Target, an NADAR domain-containing protein: MVDEIDRFDGKYLFLSNFYICDVEYDGILYPHTEAAFHAQKVFDDETKMKFTNVTPKQSKRLGRKVKLREDWNEVKDNIMYEVCKAKFEQNPDIRKLLLETGDATLIEGNTWNDQYWGVCRGKGRNQLGKTLMRIREELRE
Starting binder, a nanobody, with both chains numbered sequentially: QVQLVESGGALVQPGGSLRLSCAASGFDVEYATFRWYRQAPGKEREWVAGMILAVGLTSYEDSVKGRFTISRDDARNTVYLQMNSLKPEDTAVYYCNVSYFGRYWGQGTQVTVSS

Computed backbone of the complex, before any changes:
């Protein structure tokens, strides 16, 4: 029995925002949750459409260049929740894999010092991991 | 260009076995997830089995778990669905699908399970 999953790679790649899967959010189809998330930094659909055919790395770079909506820090956690929930609701294969993680603690361990969404060298809020654990519980019904 | 071609559909008796093939090319294995879907007459298309290609991780819909096995032959760029203990309820057109910067579908192959 696994107590903790602390890297979203290998057999746990499906937990990563870099995992390639169809995610429809507010009427636009994205190739991964990284793109879906960063696209919500703006309001206009024309700019959102720039995120629909890009790699996760390209999405991250593009997300740094957009004119950020003024309320981003107030809404980003809910947006992460909504795009990740859409991912697992719309993709039954990885929904089943998420449920198969049981009660394991999910931690986005990383080496690039992301301490908001993940944990680096034992430090961080792990907001992505907390979001995924919330979604896992909700999808159990 | 993503290309998917299914084959192997046939008429089989209940309790029989059948192997479907999907010749699949035009994507990077690192980023692709492969799926089998099926659609019975008058019903919505439903997911059957999936494989995350980079790591070979498989998953199955509950009604086929233990009877169906998804597998891959890397050398032939082909994904298979081995179907055992077939039931009339498995009668459907079977589609292969790949998620790789978009949704790509094959044309389908008919499986009929009937006396």
């Amino acid at each position: 029995m696994v107590d903790e999953i602390d890297r979203f790679d290998g057999k746990y790649l499906f937990l990563s925002n870099f995992y390639i899967c169809d995610v429809e959010y507010d009427g636009i189809l994205y190739p991964h949750t990284e793109a879906a998330f960063h696209a919500q930094k703006v309001f206009d659909d024309e700019t959102k459409m720039k995120f629909t055919n890009v790699t996760p790395k390209q999405s991250k770079r593009l997300g740094r260049k957009v004119k950020l909506r003024e309320d981003w820090n107030e809404v980003k956690d809910n947006i992460m929740y909504e795009v990740c929930k859409a991912k697992f609701e719309q993709n039954p294969d990885i929904r089943k894999l998420l449920l198969e993680t049981g009660d394991a603690t999910l931690i986005e361990g990383n080496t690039w010092n992301d301490q908001y969404w993940g944990v680096c060298r034992g430090k961080g809020r792990n907001q992505l991991g907390k979001t995924l654990m919330r979604i896992r519980e909700e999808l159990r019904e | 260009q993503v290309q998917l071609v299914e084959s192997g559909g046939a008429l089989v008796q209940p309790g029989g076995s059948l192997r479907l093939s999907c010749a699949a090319s035009g994507f990077d294995v690192e980023y692709a997830t492969f799926r089998w879907y099926r659609q019975a007459p008058g019903k919505e298309r439903e997911w059957v089995a999936g494989m995350i290609l980079a790591v070979g991780l498989t998953s199955y819909e509950d009604s086929v778990k233990g009877r169906f096995t998804i597998s891959r032959d890397d050398a032939r760029n082909t994904v298979y669905l081995q179907m055992n203990s077939l039931k009339p309820e498995d009668t459907a057109v079977y589609y292969c699908n790949v998620s790789y910067f978009g949704r790509y579908w094959g044309q389908g192959t008919q499986v009929t399970v009937s006396s």
Every structure and every effect on binding described here comes from computed prediction, a reasonable guess at best, and none of it has been measured.

## Round 1: Leu57→Tyr + Ser99→Arg

Problem: The starting design is the first reference. Does Leu57→Tyr + Ser99→Arg render the binder less effective at binding the target?

Solution: Yes, it is predicted to be far less effective, and the reference stays as it is. In the reference, the binder's Leu57, in CDR2, packs against the target's Phe14 and Leu97, a greasy patch on its helices. Ser99, in CDR3, only grazes the target's Cys21 and Asp22. With both mutations in place, the model finds no placement it trusts, so there are no new contacts to read. Charge alone would suit an arginine near Asp22, so the contacts do not explain the result.

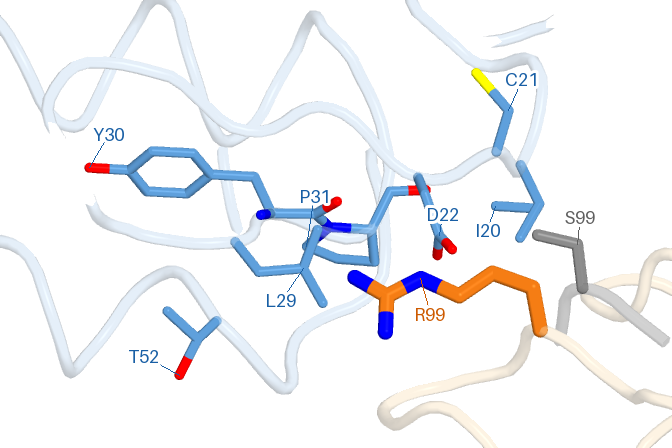
Ser99→Arg in close-up, with the old side chain gray, the new one orange and the target's residues, including Cys21, Asp22 and Leu29, blue. Dashes in these pictures mark polar contacts in a single prediction; the text follows the consensus of the predictions, so the two can differ.

## Round 2: Ala54→Gln + Leu57→Tyr

Problem: Does Ala54→Gln + Leu57→Tyr leave binding unchanged?

Solution: No, binding is predicted to go down, and by a large margin. The reference is still the starting design. Its Ala54, in CDR2, has no steady contact with the target, while nearby Leu57 holds Phe14 and Leu97. The double variant has no reliable predicted pose. Glutamine is longer and more polar than alanine, and tyrosine is bulkier than leucine, but nothing here shows which change does the harm.

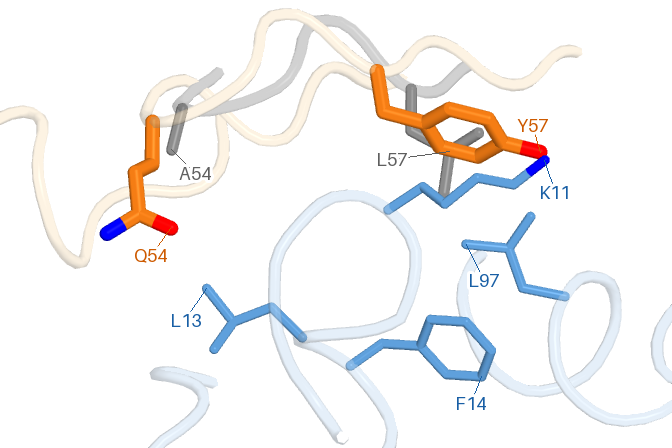
Ala54→Gln and Leu57→Tyr in close-up, near the target's Lys11, Leu13, Phe14 and Leu97.

## Round 3: Ile52→Leu + Ser99→Arg

Problem: True or false: the Ile52→Leu + Ser99→Arg variant binds the target less tightly than the reference does.

Solution: True, it is predicted to bind much less tightly, so neither mutation is kept. Ile52, in CDR2, packs on the target's Tyr19 in the reference, and Ser99 lightly touches Cys21 and Asp22. The prediction for the variant is too uncertain to say what replaces those contacts. Leucine and isoleucine are equally greasy and the same size, differing only in shape, so the contacts offer no clear reason for so large a loss.

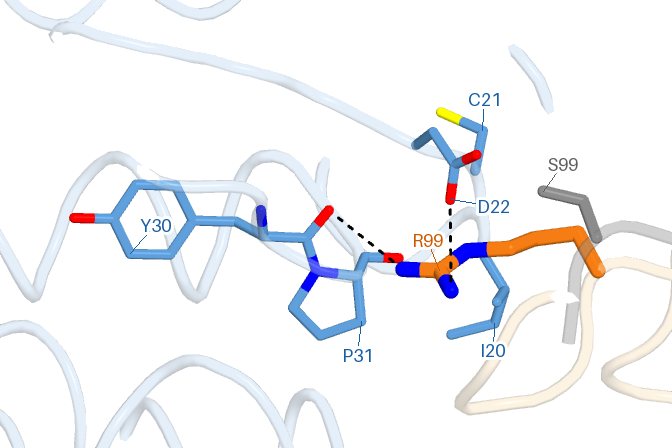
Ser99→Arg in close-up, with the target's Ile20, Cys21, Asp22, Tyr30 and Pro31.

## Round 4: Ile52→Leu + Leu57→Tyr

Problem: What's the verdict on Ile52→Leu + Leu57→Tyr?

Solution: Unfavourable, with much weaker binding predicted. The reference does not change. Both mutations sit in CDR2, where Ile52 covers the target's Tyr19 and Leu57 covers Phe14 and Leu97. Two greasy contacts are therefore disturbed together, which may be more than this loop can absorb. That is only an inference, since the model settles on no dependable arrangement for the pair.

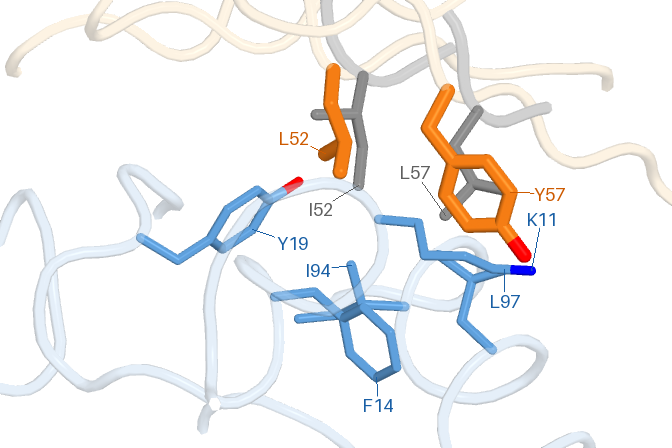
Ile52→Leu and Leu57→Tyr in close-up, with the target's Phe14, Tyr19, Ile94 and Leu97 among the residues drawn.

## Round 5: Ser59→Tyr

Problem: Does Ser59→Tyr compromise binding relative to the reference?

Solution: Yes, it is predicted to compromise it badly, and serine stays. This mutation comes alone, so the result belongs to it. In the reference, the binder's Ser59, in CDR2, packs on the target's Asp93 and Leu97. No trustworthy pose emerges with tyrosine there. A likely reason is size: serine is small, and a large aromatic ring may not fit in the same space.

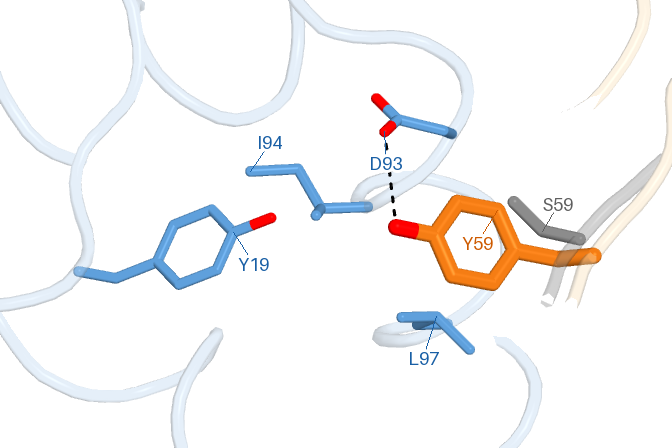
Ser59→Tyr in close-up, with the target's Tyr19, Asp93, Ile94 and Leu97.

## Round 6: Phe101→Leu + Gly102→Gln

Problem: Assume Phe101→Leu + Gly102→Gln were introduced. Is binding to the target predicted to drop?

Solution: Yes, it is predicted to drop a long way, and the starting design remains the reference. These neighbours lie in CDR3. Phe101 packs on the target's Ile20 and Pro31, while Gly102 makes slight contact with Asp22. The variant's interface cannot be read with confidence. Leucine keeps the greasy character but loses the aromatic ring, and glutamine puts a side chain where there was none. Either could matter, and this pair cannot separate them.

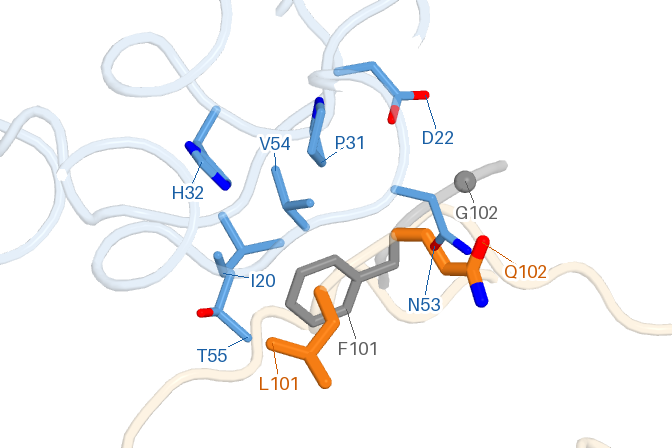
Phe101→Leu and Gly102→Gln in close-up, with the target's Ile20, Asp22, Pro31 and Asn53 among the residues drawn.

## Round 7: Leu57→Tyr + Tyr100→Ser

Problem: Does Leu57→Tyr + Tyr100→Ser render the binder less effective at binding the target?

Solution: Yes, far less effective, according to the prediction. The reference keeps Leu57 on the target's Phe14 and Leu97. It also keeps Tyr100, a CDR3 residue with no steady contact with the target. Once again the modelled variant lacks a pose worth interpreting. Tyr100 could matter to the binder's own loop rather than to the target, but the contacts cannot settle that.

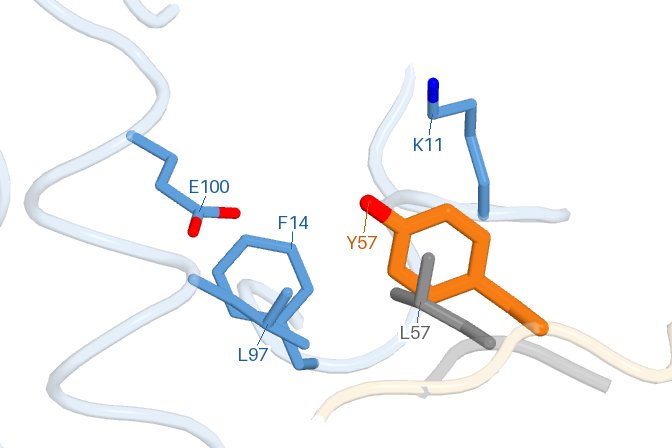
Leu57→Tyr in close-up, with the target's Lys11, Phe14, Leu97 and Glu100.

## Round 8: Gly102→Ser

Problem: Does Gly102→Ser leave binding unchanged?

Solution: No, binding is predicted to go down sharply, and Gly102 is retained. It is a single mutation, and about the smallest that can be made to a glycine. In the reference, this CDR3 residue just brushes the target's Asp22. With serine, the model loses confidence in the whole placement. Glycine is the most flexible residue, so the loop may need that freedom here, or may have no room for a side chain.

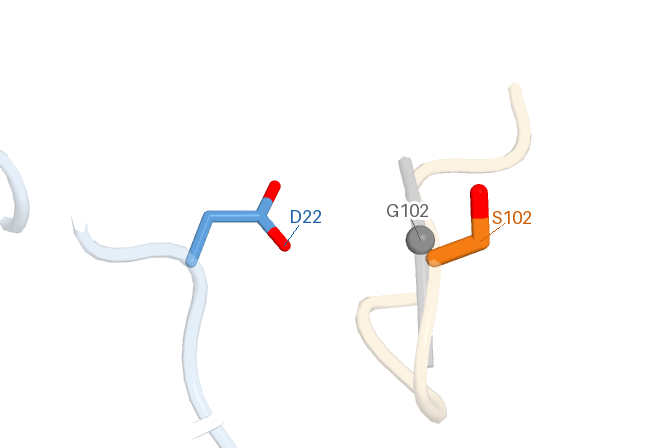
Gly102→Ser in close-up, the variant laid onto the earlier design's pose, with the target's Asp22.

## Round 9: Gly50→Pro + Ile52→Val

Problem: True or false: the Gly50→Pro + Ile52→Val variant binds the target less tightly than the reference does.

Solution: True, it is predicted to bind much less tightly, and both mutations are dropped. Gly50, in CDR2, lies close to the target's Asp93 with little real contact, and Ile52 packs on Tyr19. No firm pose is predicted for the variant. Proline is rigid where glycine is flexible, so it may force the loop out of shape. Valine is also smaller than isoleucine, however, and the two effects are tangled.

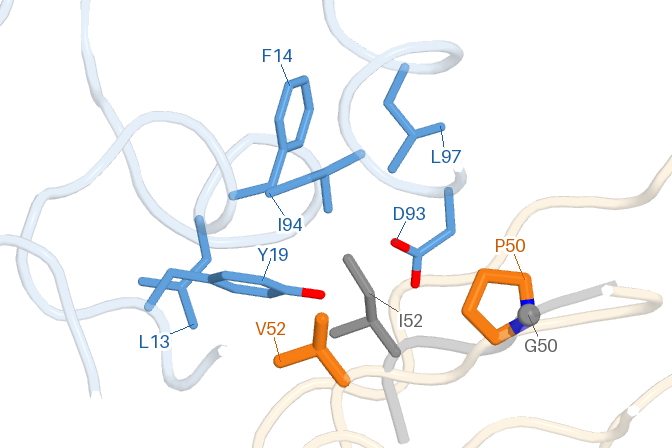
Gly50→Pro and Ile52→Val in close-up, with the target's Tyr19, Asp93, Ile94 and Leu97 among the residues drawn.

## Round 10: Gly56→Asp

Problem: What's the verdict on Gly56→Asp?

Solution: Favourable: binding is predicted to improve, and the design carrying Asp56 becomes the reference. Yet Gly56, in CDR2, has no steady contact with the target, and neither does the aspartate that replaces it. The one listed change is a loss, the hydrogen bond from the binder's Arg35 to the target's Asn91. The contacts therefore do not explain the gain.

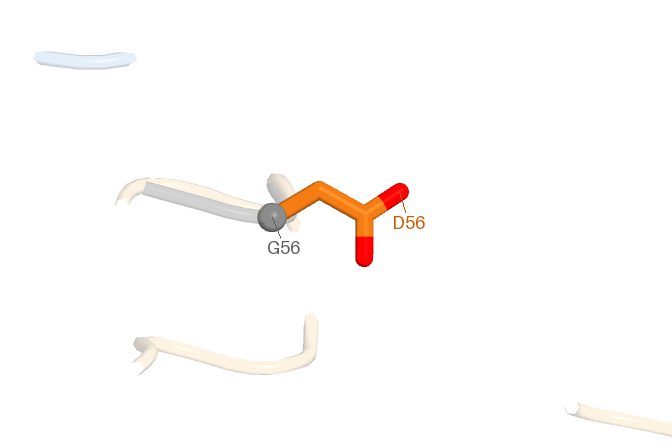
Gly56→Asp in close-up, with no target residue near enough to be drawn.

## Round 11: Ile52→Leu + Ala54→Gln

Problem: Does Ile52→Leu + Ala54→Gln compromise binding relative to the reference?

Solution: No, it is predicted to be a large improvement. Leu52 and Gln54 join Asp56 in the new reference. Residue 52 moves its packing from the target's Tyr19 to Asp93. Ala54 touched nothing steadily, but Gln54 packs on Tyr19 and Ile20 and hydrogen-bonds to the backbone of Ile20. Nearby, Val55 trades Gly10 for Lys11 and Leu13, and Arg35 regains its hydrogen bond to Asn91. Thr33 loses its hydrogen bond to Tyr19, and Leu57 no longer packs on Lys11. Glutamine's longer, polar side chain plausibly helps by reaching the target, though the two mutations share the credit.

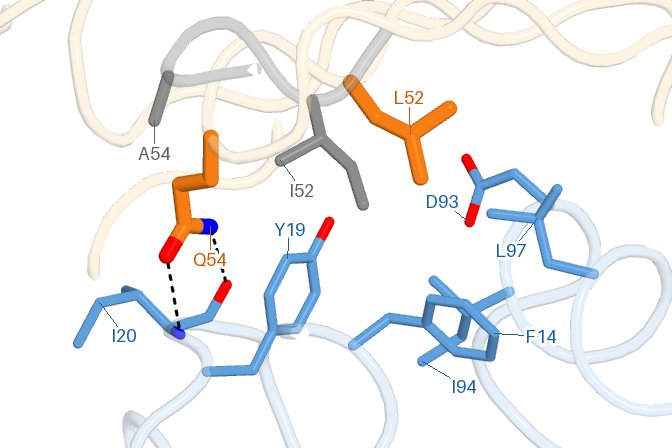
Ile52→Leu and Ala54→Gln in close-up, with the target's Tyr19, Ile20, Asp93 and Ile94 among the residues drawn.

## Round 12: Arg35→Thr + Leu57→Trp

Problem: Assume Arg35→Thr + Leu57→Trp were introduced. Is binding to the target predicted to drop?

Solution: Yes, it is predicted to drop heavily, and the reference holds. Arg35, in CDR1, packs on the target's Asp93, forms a salt bridge with it and hydrogen-bonds to Asn91. Leu57 packs on Leu97. The variant's pose is too doubtful to compare. Threonine has no charge, so it cannot replace the salt bridge to Asp93, which probably contributes to the loss. What tryptophan adds or costs remains unknown.

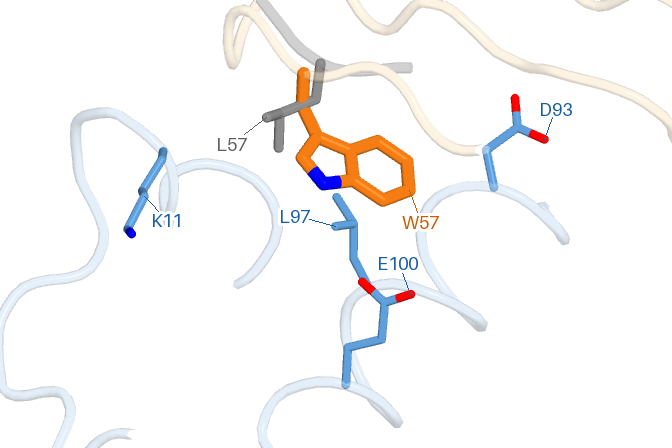
Leu57→Trp in close-up, with the target's Lys11, Asp93, Leu97 and Glu100.

## Round 13: Leu57→Tyr + Phe101→Leu

Problem: Does Leu57→Tyr + Phe101→Leu render the binder less effective at binding the target?

Solution: Yes, it is predicted to be less effective, so Leu57 and Phe101 stay. This time the variant's contacts are visible. Tyr57 still packs on the target's Leu97, and adds packing and a hydrogen bond to Glu100. Leu101 still packs on Ile20 and Pro31, as phenylalanine did. Elsewhere, Ser59 stops packing on Asp93, Gly102 loses its backbone hydrogen bond to Asp22, and Arg103 loses its salt bridge with Glu24. Those lost polar contacts may outweigh what Tyr57 gains.

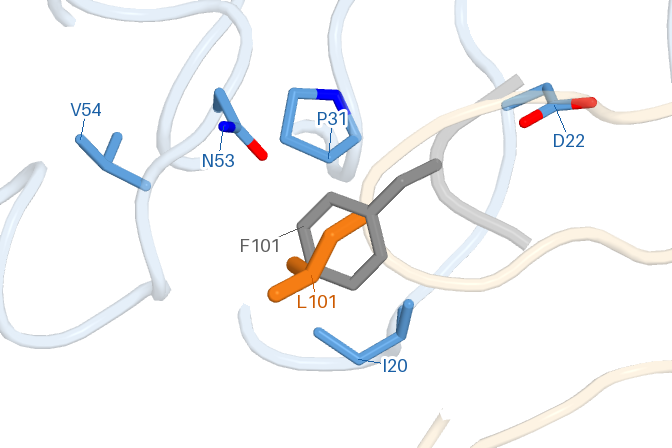
Phe101→Leu in close-up, with the target's Ile20, Asp22, Pro31, Asn53 and Val54.

## Round 14: Leu57→Tyr + Ser99→Arg

Problem: Does Leu57→Tyr + Ser99→Arg leave binding unchanged?

Solution: No, binding is predicted to go down by a large margin, even from the improved reference. Tyr57 packs on the target's Leu97 and hydrogen-bonds to Glu100. Ser99's hydrogen bond to Asp22 gives way to packing and a salt bridge from Arg99, which looks like a gain. But Gly102's backbone hydrogen bond to Asp22 disappears, as do Arg103's hydrogen bond to Gln90 and Ser59's packing on Asp93. Arginine is far larger than serine, so it may disturb its CDR3 neighbours.

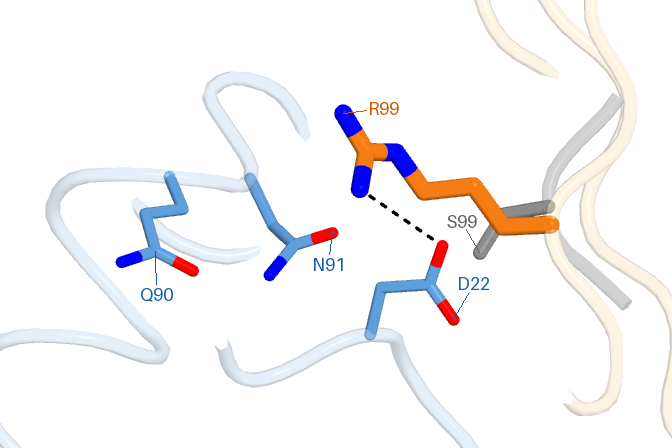
Ser99→Arg in close-up, with the target's Asp22, Gln90 and Asn91.

## Round 15: Thr33→Ile + Leu57→Tyr

Problem: True or false: the Thr33→Ile + Leu57→Tyr variant binds the target less tightly than the reference does.

Solution: False; it is predicted to bind more tightly. Ile33 and Tyr57 are carried forward with Leu52, Gln54 and Asp56. Thr33, in CDR1, barely meets the target's Tyr19 and Asp93, whereas Ile33 packs on Tyr19 and Cys21. Tyr57 keeps Leu97 and gains packing and a hydrogen bond to Glu100. There are costs: Gln54 gives up its contacts with Ile20 while gaining Leu13, and Ser59 leaves Asp93. Isoleucine is greasier than threonine, which probably suits Tyr19 and Cys21, but the pair's gain cannot be divided.

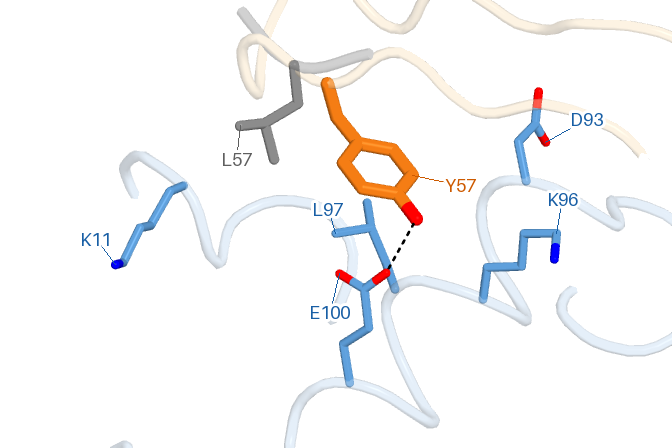
Leu57→Tyr in close-up, with the target's Lys11, Asp93, Lys96, Leu97 and Glu100.

## Round 16: Gln54→Glu + Arg103→Tyr

Problem: What's the verdict on Gln54→Glu + Arg103→Tyr?

Solution: Unfavourable, with far weaker binding predicted, and the reference is unchanged. Gln54 packs on the target's Leu13 and Tyr19. Arg103, in CDR3, packs on Asp22 and Leu29, forms a salt bridge with Glu24 and hydrogen-bonds to Gln90. The variant yields no pose to rely on. Tyrosine lacks arginine's positive charge and cannot replace the salt bridge, a likely part of the loss. The share due to Glu54 is unclear.

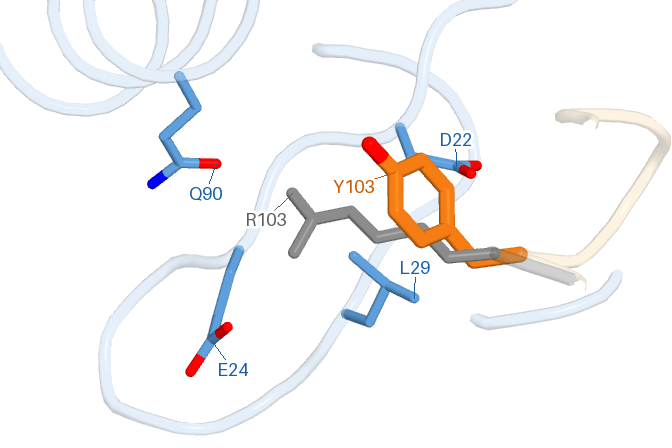
Arg103→Tyr in close-up, the variant laid onto the earlier design's pose, with the target's Asp22, Glu24, Leu29 and Gln90.

## The design that stands at the end

The best design overall is the one from Round 15. It carries Thr33→Ile, Ile52→Leu, Ala54→Gln, Gly56→Asp and Leu57→Tyr, and is predicted to bind far better than the start.

Final binder: QVQLVESGGALVQPGGSLRLSCAASGFDVEYAIFRWYRQAPGKEREWVAGMLLQVDYTSYEDSVKGRFTISRDDARNTVYLQMNSLKPEDTAVYYCNVSYFGRYWGQGTQVTVSS

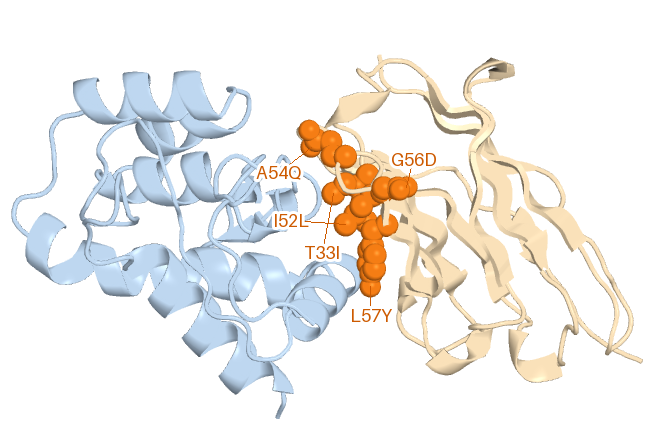
The whole final complex, with the target pale blue, the binder pale orange and the side chains that differ from the start shown as orange spheres.

## What this target wants from a binder

The predictions favor positive charge facing the target's acidic residues: Arg35 at Asp93, and Arg103 at Glu24 and Asp22. Replacing either with an uncharged residue goes with a large loss, though always beside a second mutation. Charge is no guarantee, since Ser99→Arg fails in every pairing, even when it reaches Asp22. A small serine is the safer choice there.

They also favor greasy contacts: Ile33 on Tyr19 and Cys21, Leu52 on Asp93 and Ile94, and Phe101 on Ile20 and Pro31. Leucine at 101 appears only in losing pairs. Position 54 favors a polar, uncharged glutamine, and position 57 a tyrosine that packs on Leu97 and hydrogen-bonds to Glu100. Both depend on context: each fails in the starting design, and Tyr57 succeeds only alongside Ile33.

Avoid bulk at Ser59 and any side chain at Gly102, where single mutations already cost dearly. Proline at Gly50 is suspect, though tested only with a partner. Asp56 helps on its own for no visible reason. Trp47, on Pro92, Asp93 and Lys96, and Asp62, paired with Lys96, are never varied, so keeping them is prudent rather than proven.